# Designing a minibinder for an HK97 gp10 family phage protein

The target is a phage protein of the HK97 gp10 family from Oxalobacteraceae, or possibly one domain of it.

Target sequence: MANFDIEMSGDLFGVLTKFESKVREKVLFSGAAAMAKVIYDEAKINALKHTKSGTLYDAIYRVHSKDKSTEQKVTYEISWNKTRAPHGHLIEFGTVRAPAYPFIRPAFDRISDAIKAGQDRMREALNKRAS

Starting binder sequence: DEEIEAFIPLAGAMLLIRDSNGNIIASGYSKEEAIEKAKEAFEILHDKYGYSKEEIIDLFERIIKNSYDDAEEILKELREYIASR

Predicted complex (target, then binder):
Amino acid sequence: MANFDIEMSGDLFGVLTKFESKVREKVLFSGAAAMAKVIYDEAKINALKHTKSGTLYDAIYRVHSKDKSTEQKVTYEISWNKTRAPHGHLIEFGTVRAPAYPFIRPAFDRISDAIKAGQDRMREALNKRAS
Amino acid sequence: DEEIEAFIPLAGAMLLIRDSNGNIIASGYSKEEAIEKAKEAFEILHDKYGYSKEEIIDLFERIIKNSYDDAEEILKELREYIASR
């Protein structure tokens, strides 16, 4: 299975007992969502470099994973719909007979931009709480 | 001011990417960046908000051990920095 997990975590309960858990979760969630969006957008651009039909582009998704998230960890999965783009795995990883043309893995080159977007969104979430 | 703002510099140390087998394939910060940002967060949490060295070391252990395969190398440097302060 070719899911990639973008995970943002920190155990804030042991240190920041002053803040409501809802505030901590909202800030962490907002940051992770913004980071995932940067990577997701780049993956879609990458998909167009090696395919012309737009099918893989349309099949790429990001989703918050409740199963892989806790109060201290927000996980987004980045993958593609296997029904819409059944050959996505072959494109991403290649085969013994064909080279890979990855579209998700190169998006991780934007990780610095993802961090900045996450930080900006976390600051925005904190500022909306300030009186 | 809100203490949670001290964690914004640490965002990249909290970020990682895993493959479908659970292997870490990228970390948000390099090892060197993570150390730099953790030192920054330490000064804010300790000097401005009065958290103890022990509390801050515990926080760094929780973040760094989750995000880096070579976490103990990073934590050794952070513990030495904090002990000197």

All structures and binding effects here are computed, and only experiments could confirm them.

## The first helix and the pairing strand

What happens to predicted binding when the binder takes E to Y at position 3, I to V at 4, P to L at 9 and A to N at 11? Binder E3 forms a salt bridge with target K18, I4 lies against target L16, F19 and L126, among others, and the remaining two only graze the target.

Predicted binding falls. Binder Y3 and N11 make new hydrogen bonds to the target backbone, but binder I8 and M14 lose theirs to target Q119 and S9. Those losses may outweigh the gains.

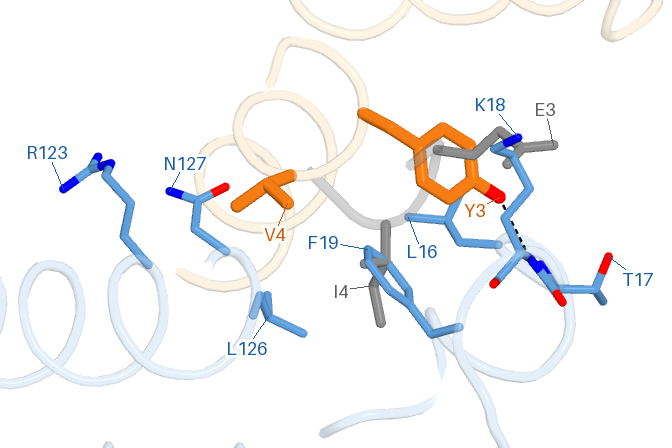
E to Y at position 3 and I to V at 4 near target K18, F19 and L126, with the old binder laid onto the new pose, old side chains gray, new ones orange and target residues blue. Each close-up shows one of several predicted models, with close polar atoms joined by dashes; the description keeps to bonds found in a majority of the models.

Does E to I at position 3 alone damage modelled binding, given that it removes the salt bridge to target K18?

It doesn't; predicted binding improves, and this variant becomes the incumbent, the design to beat. Binder I3 rests on target L16, while binder F7 and M14 now reach target V27. Nonpolar packing may be worth more here than the charge pair.

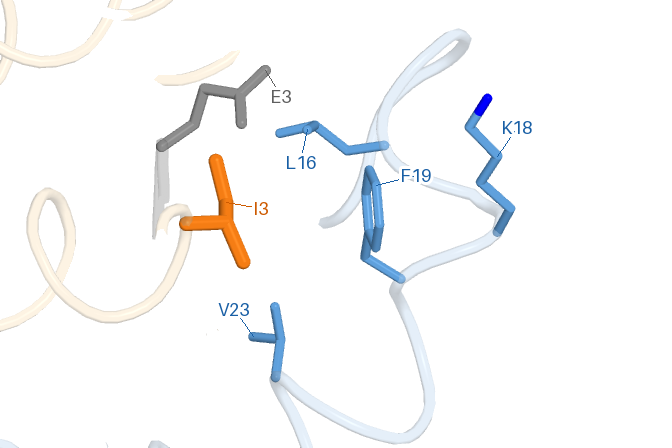
E to I at position 3, beside target L16, K18, F19 and V23.

Would you expect weaker predicted binding from I to F at position 4, L to S at 15, L to F at 16 and E to K at 55? Binder I4 now touches target K26 and V27, and L15 sits against target M35, I111 and I115. Binder L16 pairs with target E7, and E55 meets target F13 and V15.

Yes, predicted binding is weaker. The binder shifts, its S15 no longer reaches target I111, and its K55 finds no lasting partner. A small polar serine probably suits that hydrophobic patch poorly, though any of the replacements could contribute.

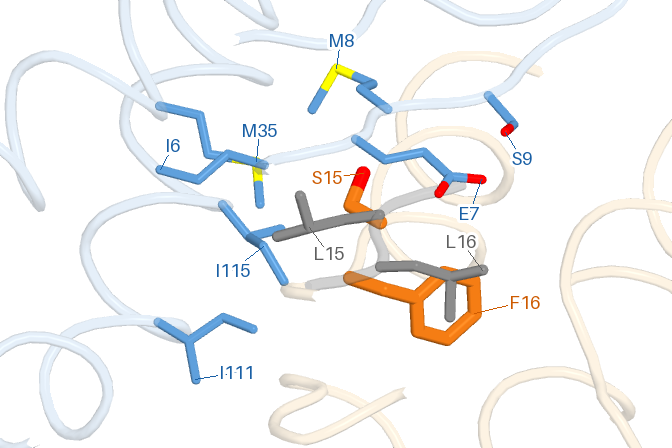
L to S at position 15 and L to F at 16, with target E7, M35, I111 and I115.

True or false: computed binding stays about equal after I to M at position 4, L to Y at 15, R to Y at 18 and S to W at 20? Binder I4 and L15 pack as just described, R18 forms a salt bridge with target E7, and the backbones of R18 and S20 pair with target D5 and N3.

False; modelled binding is far worse, and no reliable complex emerges. Bulky rings may crowd the paired strands.

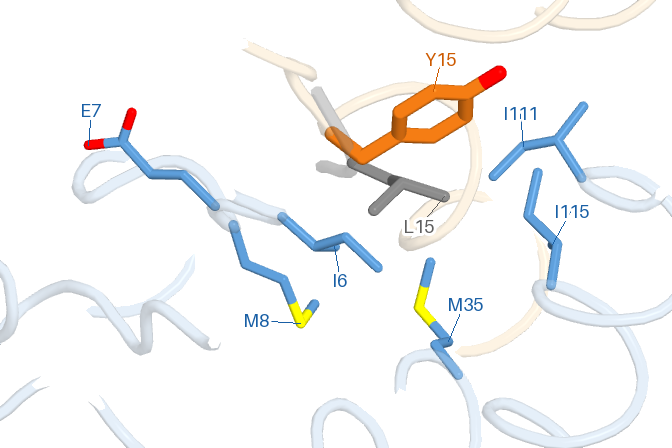
L to Y at position 15, among target M8, M35, I111 and I115.

## Helix contacts and neighboring loops

Is E to V at position 5 with L to G at 59 harmful or helpful? Binder E5 leans on target L126, while L59, in the third helix, only brushes target D11.

Very harmful, by prediction. Binder V5 has no steady contact, and I4 loses target K26 and V27. Glycine tends to destabilize helices, so some of the cost may lie in the binder's own fold.

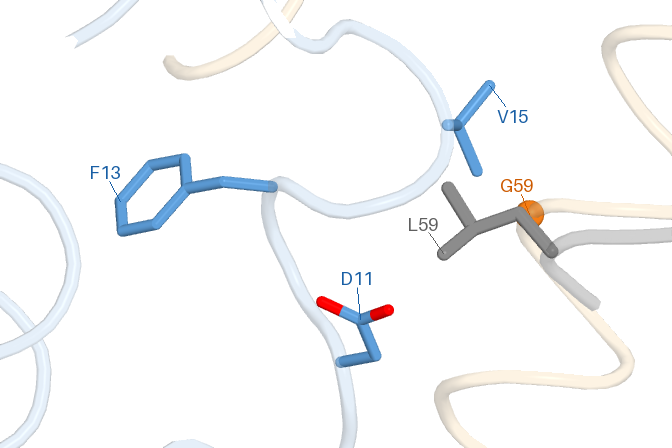
L to G at position 59, near target D11, F13 and V15.

What comes of I to L at position 8, L to E at 15, L to A at 16 and D to E at 69? Binder I8 nestles against target Q119, M122 and R123, and L15 covers the patch around target M35. Binder L16 pairs with target E7, while D69 has no steady partner.

A large reduction in predicted binding, with no trustworthy placement of the binder. Burying a negative charge at position 15 is a plausible cause, though it is not tested separately.

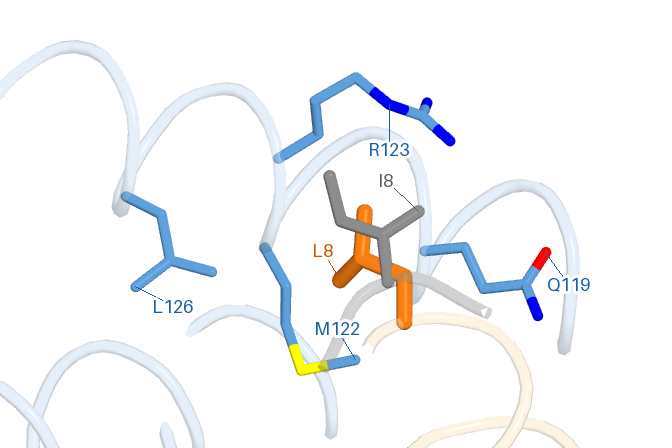
I to L at position 8, with target Q119, M122, R123 and L126.

Is predicted binding damaged by E to F at position 2, I to F at 8, I to M at 17 and G to Y at 28? Binder I8 lies against target Q119, M122 and R123, and I17 against target F108 and I111. Binder E2 skims target L126, and G28 skims target I111 and I115.

It is; computed binding suffers badly, and the arrangement of the chains is uncertain. The larger side chains may not fit along the target helix.

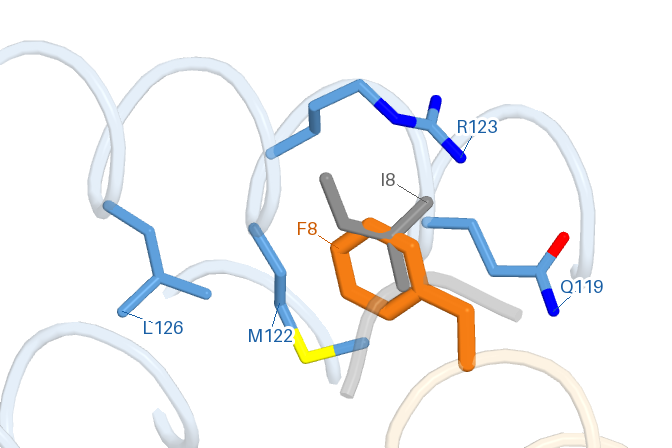
I to F at position 8, facing target Q119, M122, R123 and L126.

## The hairpin loop and second strand

Is the variant with S to K at position 20 and A to Q at 26 expected to bind less well than the incumbent? Binder S20 hydrogen-bonds to the backbones of target M1 and N3, and A26 just reaches target I111.

No, better binding is predicted, and both replacements carry forward. Binder K20 gives up target M1 but keeps the backbone bond to target N3 and packs against it, while Q26 settles onto target I111. The longer side chains may extend the interface, though their shares cannot be separated.

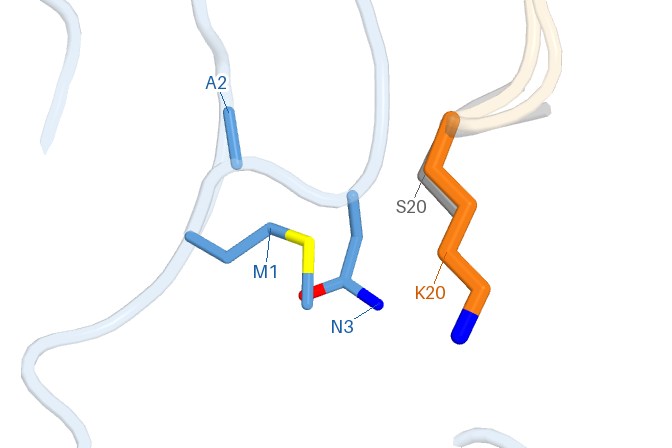
S to K at position 20, beside target M1, A2 and N3.

True or false: the variant with D to R at position 1 and Q to M at 26 is predicted to bind about as well as the incumbent? Binder D1 grazes target K22 and L126, and Q26 rests on target I111.

False; the variant is predicted to bind worse. Binder M26 adds target F108, but R1 has no steady partner, and the first helix loses touch with target K26 and shifts its other contacts. That disturbance may outweigh the extra packing.

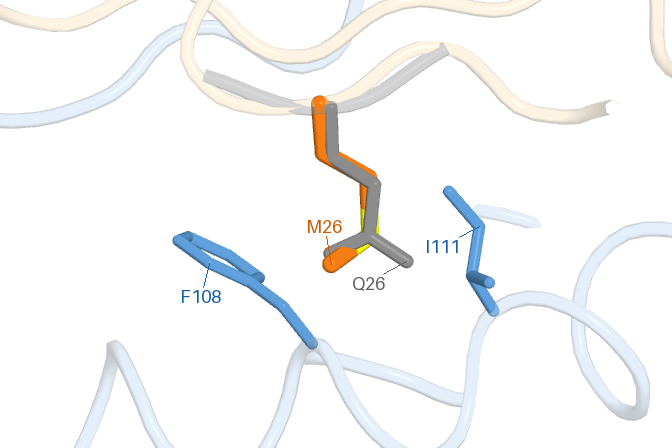
Q to M at position 26, with target F108 and I111.

## The helical face and its supports

Is F to K at position 7 harmful or helpful on its own? The binder's ring lies against target L12, L16 and V27.

Strongly harmful in the prediction, which yields no dependable complex. In this incumbent, the ring may help hold the first helix in place.

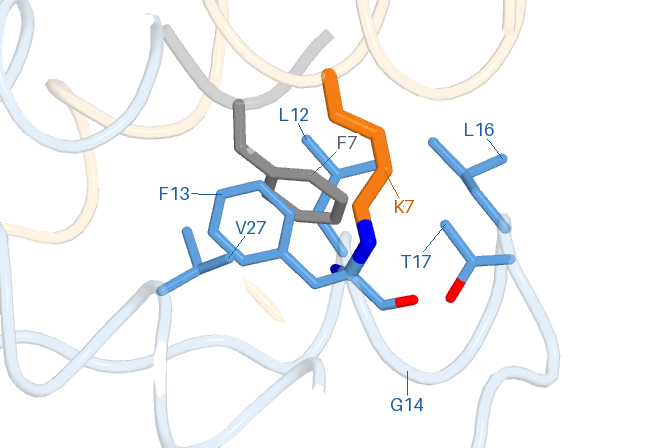
F to K at position 7, near target L12, L16 and V27.

What does A to G at position 38 do to modelled binding? This alanine sits in the binder's second helix, without steady target contact.

No meaningful shift is predicted, and the incumbent stays. The glycine also makes no lasting contact, which probably explains the tolerance.

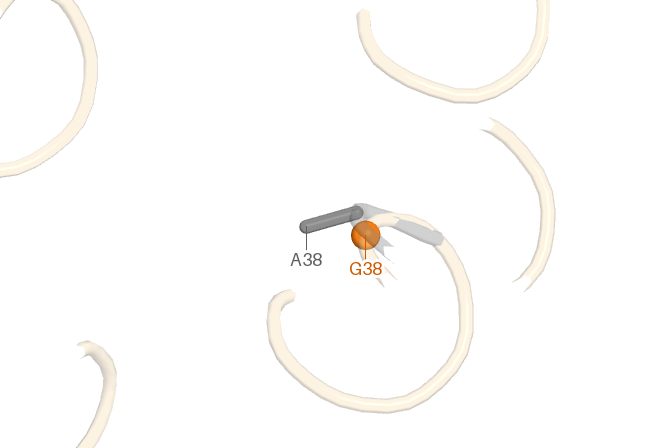
A to G at position 38, with no target residue close enough to draw.

Does D to Y at position 1 with D to H at 19 damage computed binding? Both lie in binder loops, D1 lightly touching target K22 and L126, and D19 target N3, F4 and D5.

It does; predicted binding drops sharply, and the binder cannot be placed reliably. Such faint original contacts don't explain the loss.

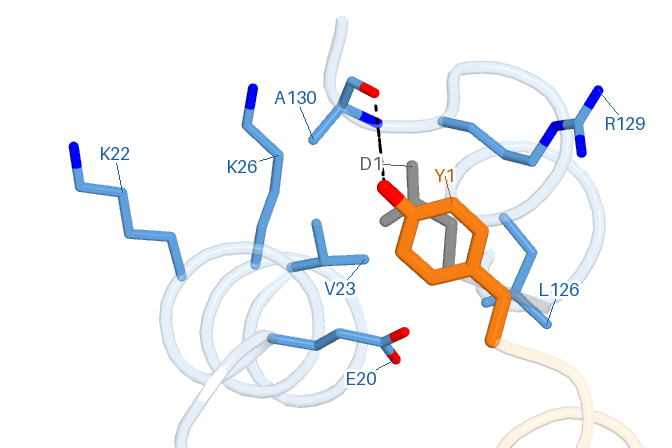
D to Y at position 1, near target K22, L126 and R129.

## Around the target's strand and adjoining loop

Would you anticipate weaker predicted binding from F to K at position 7 together with P to L at 9, L to V at 16 and S to N at 27? Binder F7 touches target L12, L16 and V27, and binder L16 pairs with target E7. Binder P9 and S27 only brush target Q119 and I111, respectively.

No, better binding is predicted, and all four enter the incumbent. Binder K7 still lies along target L12 and L16, V16 keeps the backbone pairing, and E5 gains a salt bridge to target R123. Since the lysine alone fares badly, its companions apparently compensate. Removing proline may steady the helix, and valine favors strands, but neither effect is isolated.

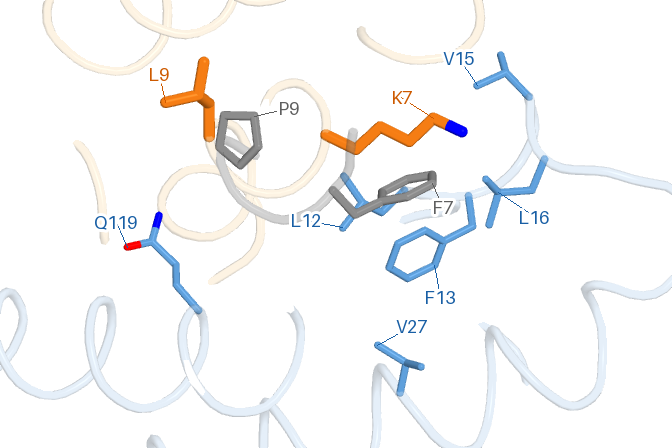
F to K at position 7 and P to L at 9, with target L12, L16, V27 and Q119.

True or false: M to E at position 14 leaves predicted binding about equal? Binder M14 packs against target M8, S9, G10 and L12, and shares a backbone hydrogen bond with that serine.

False; modelled binding is worse. Binder E14 keeps that bond and adds others to the backbones of target D11 and L12, but packs only against target S9. The new bonds probably fail to repay the lost nonpolar contact.

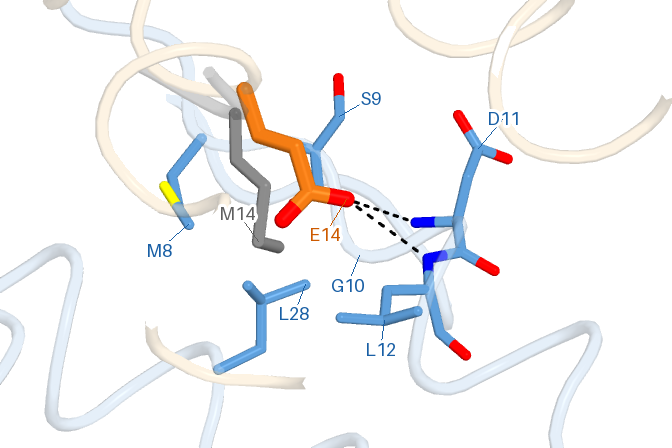
M to E at position 14, among target M8, S9, G10, D11 and L12.

Is D to N at position 1 with K to I at 7 harmful or helpful? Binder D1 now skims target N127, and K7 rests on target L12 and L16.

Neither; the prediction is roughly neutral, so the incumbent stands. Binder I7 touches target V15, L16 and L126, while E5 stops packing against target R123. In this background, position 7 seems to accept either isoleucine or lysine's hydrocarbon stem.

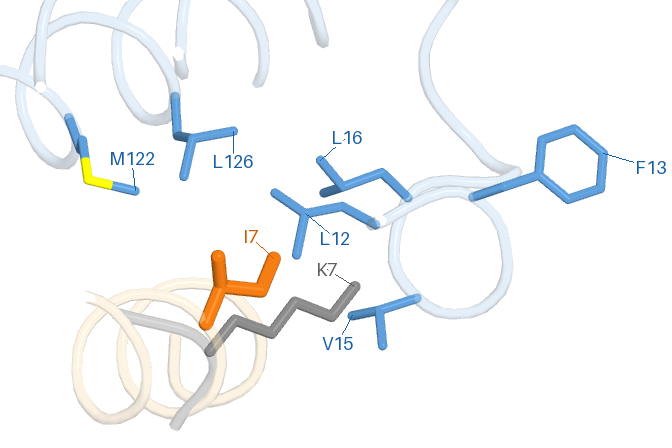
K to I at position 7, near target L12, V15, L16 and L126.

What follows from M to I at position 14 with V to Y at 16? Binder M14 spreads over target M8, S9, G10 and L12, and V16 pairs with the backbone of target E7.

A large fall in predicted binding. Binder Y16 adds a hydrogen bond and packing with target E7, but I14 touches only target S9 and loses the backbone bond to it. Branched isoleucine may be unable to follow methionine's path, though the tyrosine could share the blame.

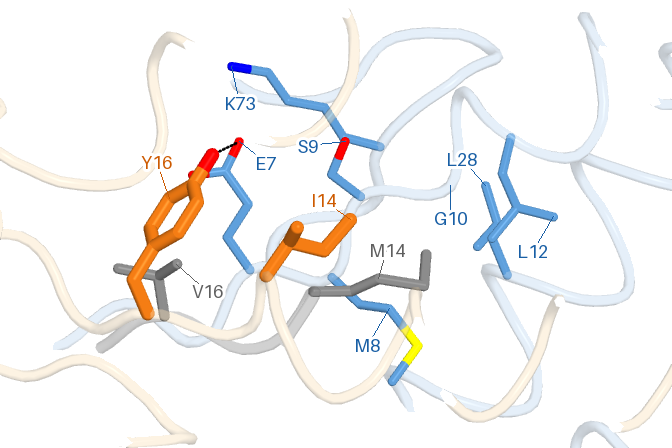
M to I at position 14 and V to Y at 16, with target E7, M8, S9 and L12.

## The whole interface

The best design is predicted to bind far better than the start. It carries E to I at position 3, F to K at 7, P to L at 9, L to V at 16, S to K at 20, A to Q at 26 and S to N at 27.

Final binder sequence: DEIIEAKILLAGAMLVIRDKNGNIIQNGYSKEEAIEKAKEAFEILHDKYGYSKEEIIDLFERIIKNSYDDAEEILKELREYIASR

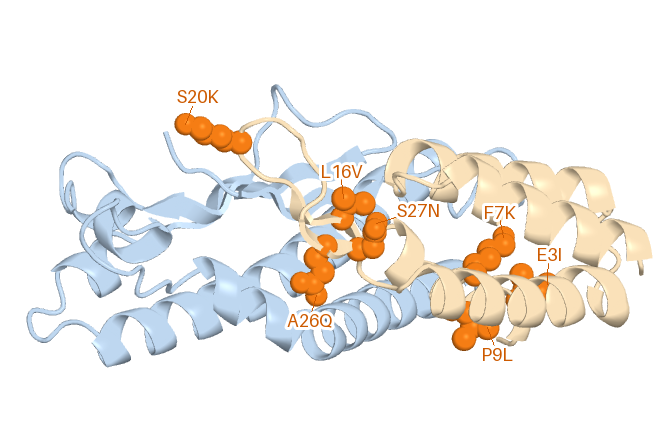
The final complex, with the target pale blue, the binder pale orange and side chains that differ from the start as orange spheres.

The predictions favor a binder whose backbone at positions 14, 16, 18 and 20 pairs with target S9, E7, D5 and N3. Alongside it, they favor flexible methionine at 14 and medium-sized nonpolar side chains at 15, 17 and 25, which together cover target M35, F108 and I111. Binder I8 and Y29 hold the target helix around Q119, while binder E5, R18 and R62 form salt bridges with target R123, E7 and D11.

Isoleucine is favored over glutamate at binder position 3, and K20 and Q26 are favored as a pair. Lysine at 7 is favored only in the company of L9, V16 and N27. The predictions argue against glutamate at 14 and, less certainly because the replacements come in groups, against isoleucine at 14, polar or bulky residues at 15, changes to I8 or D19, large rings at 18 and 20, and glycine at 59.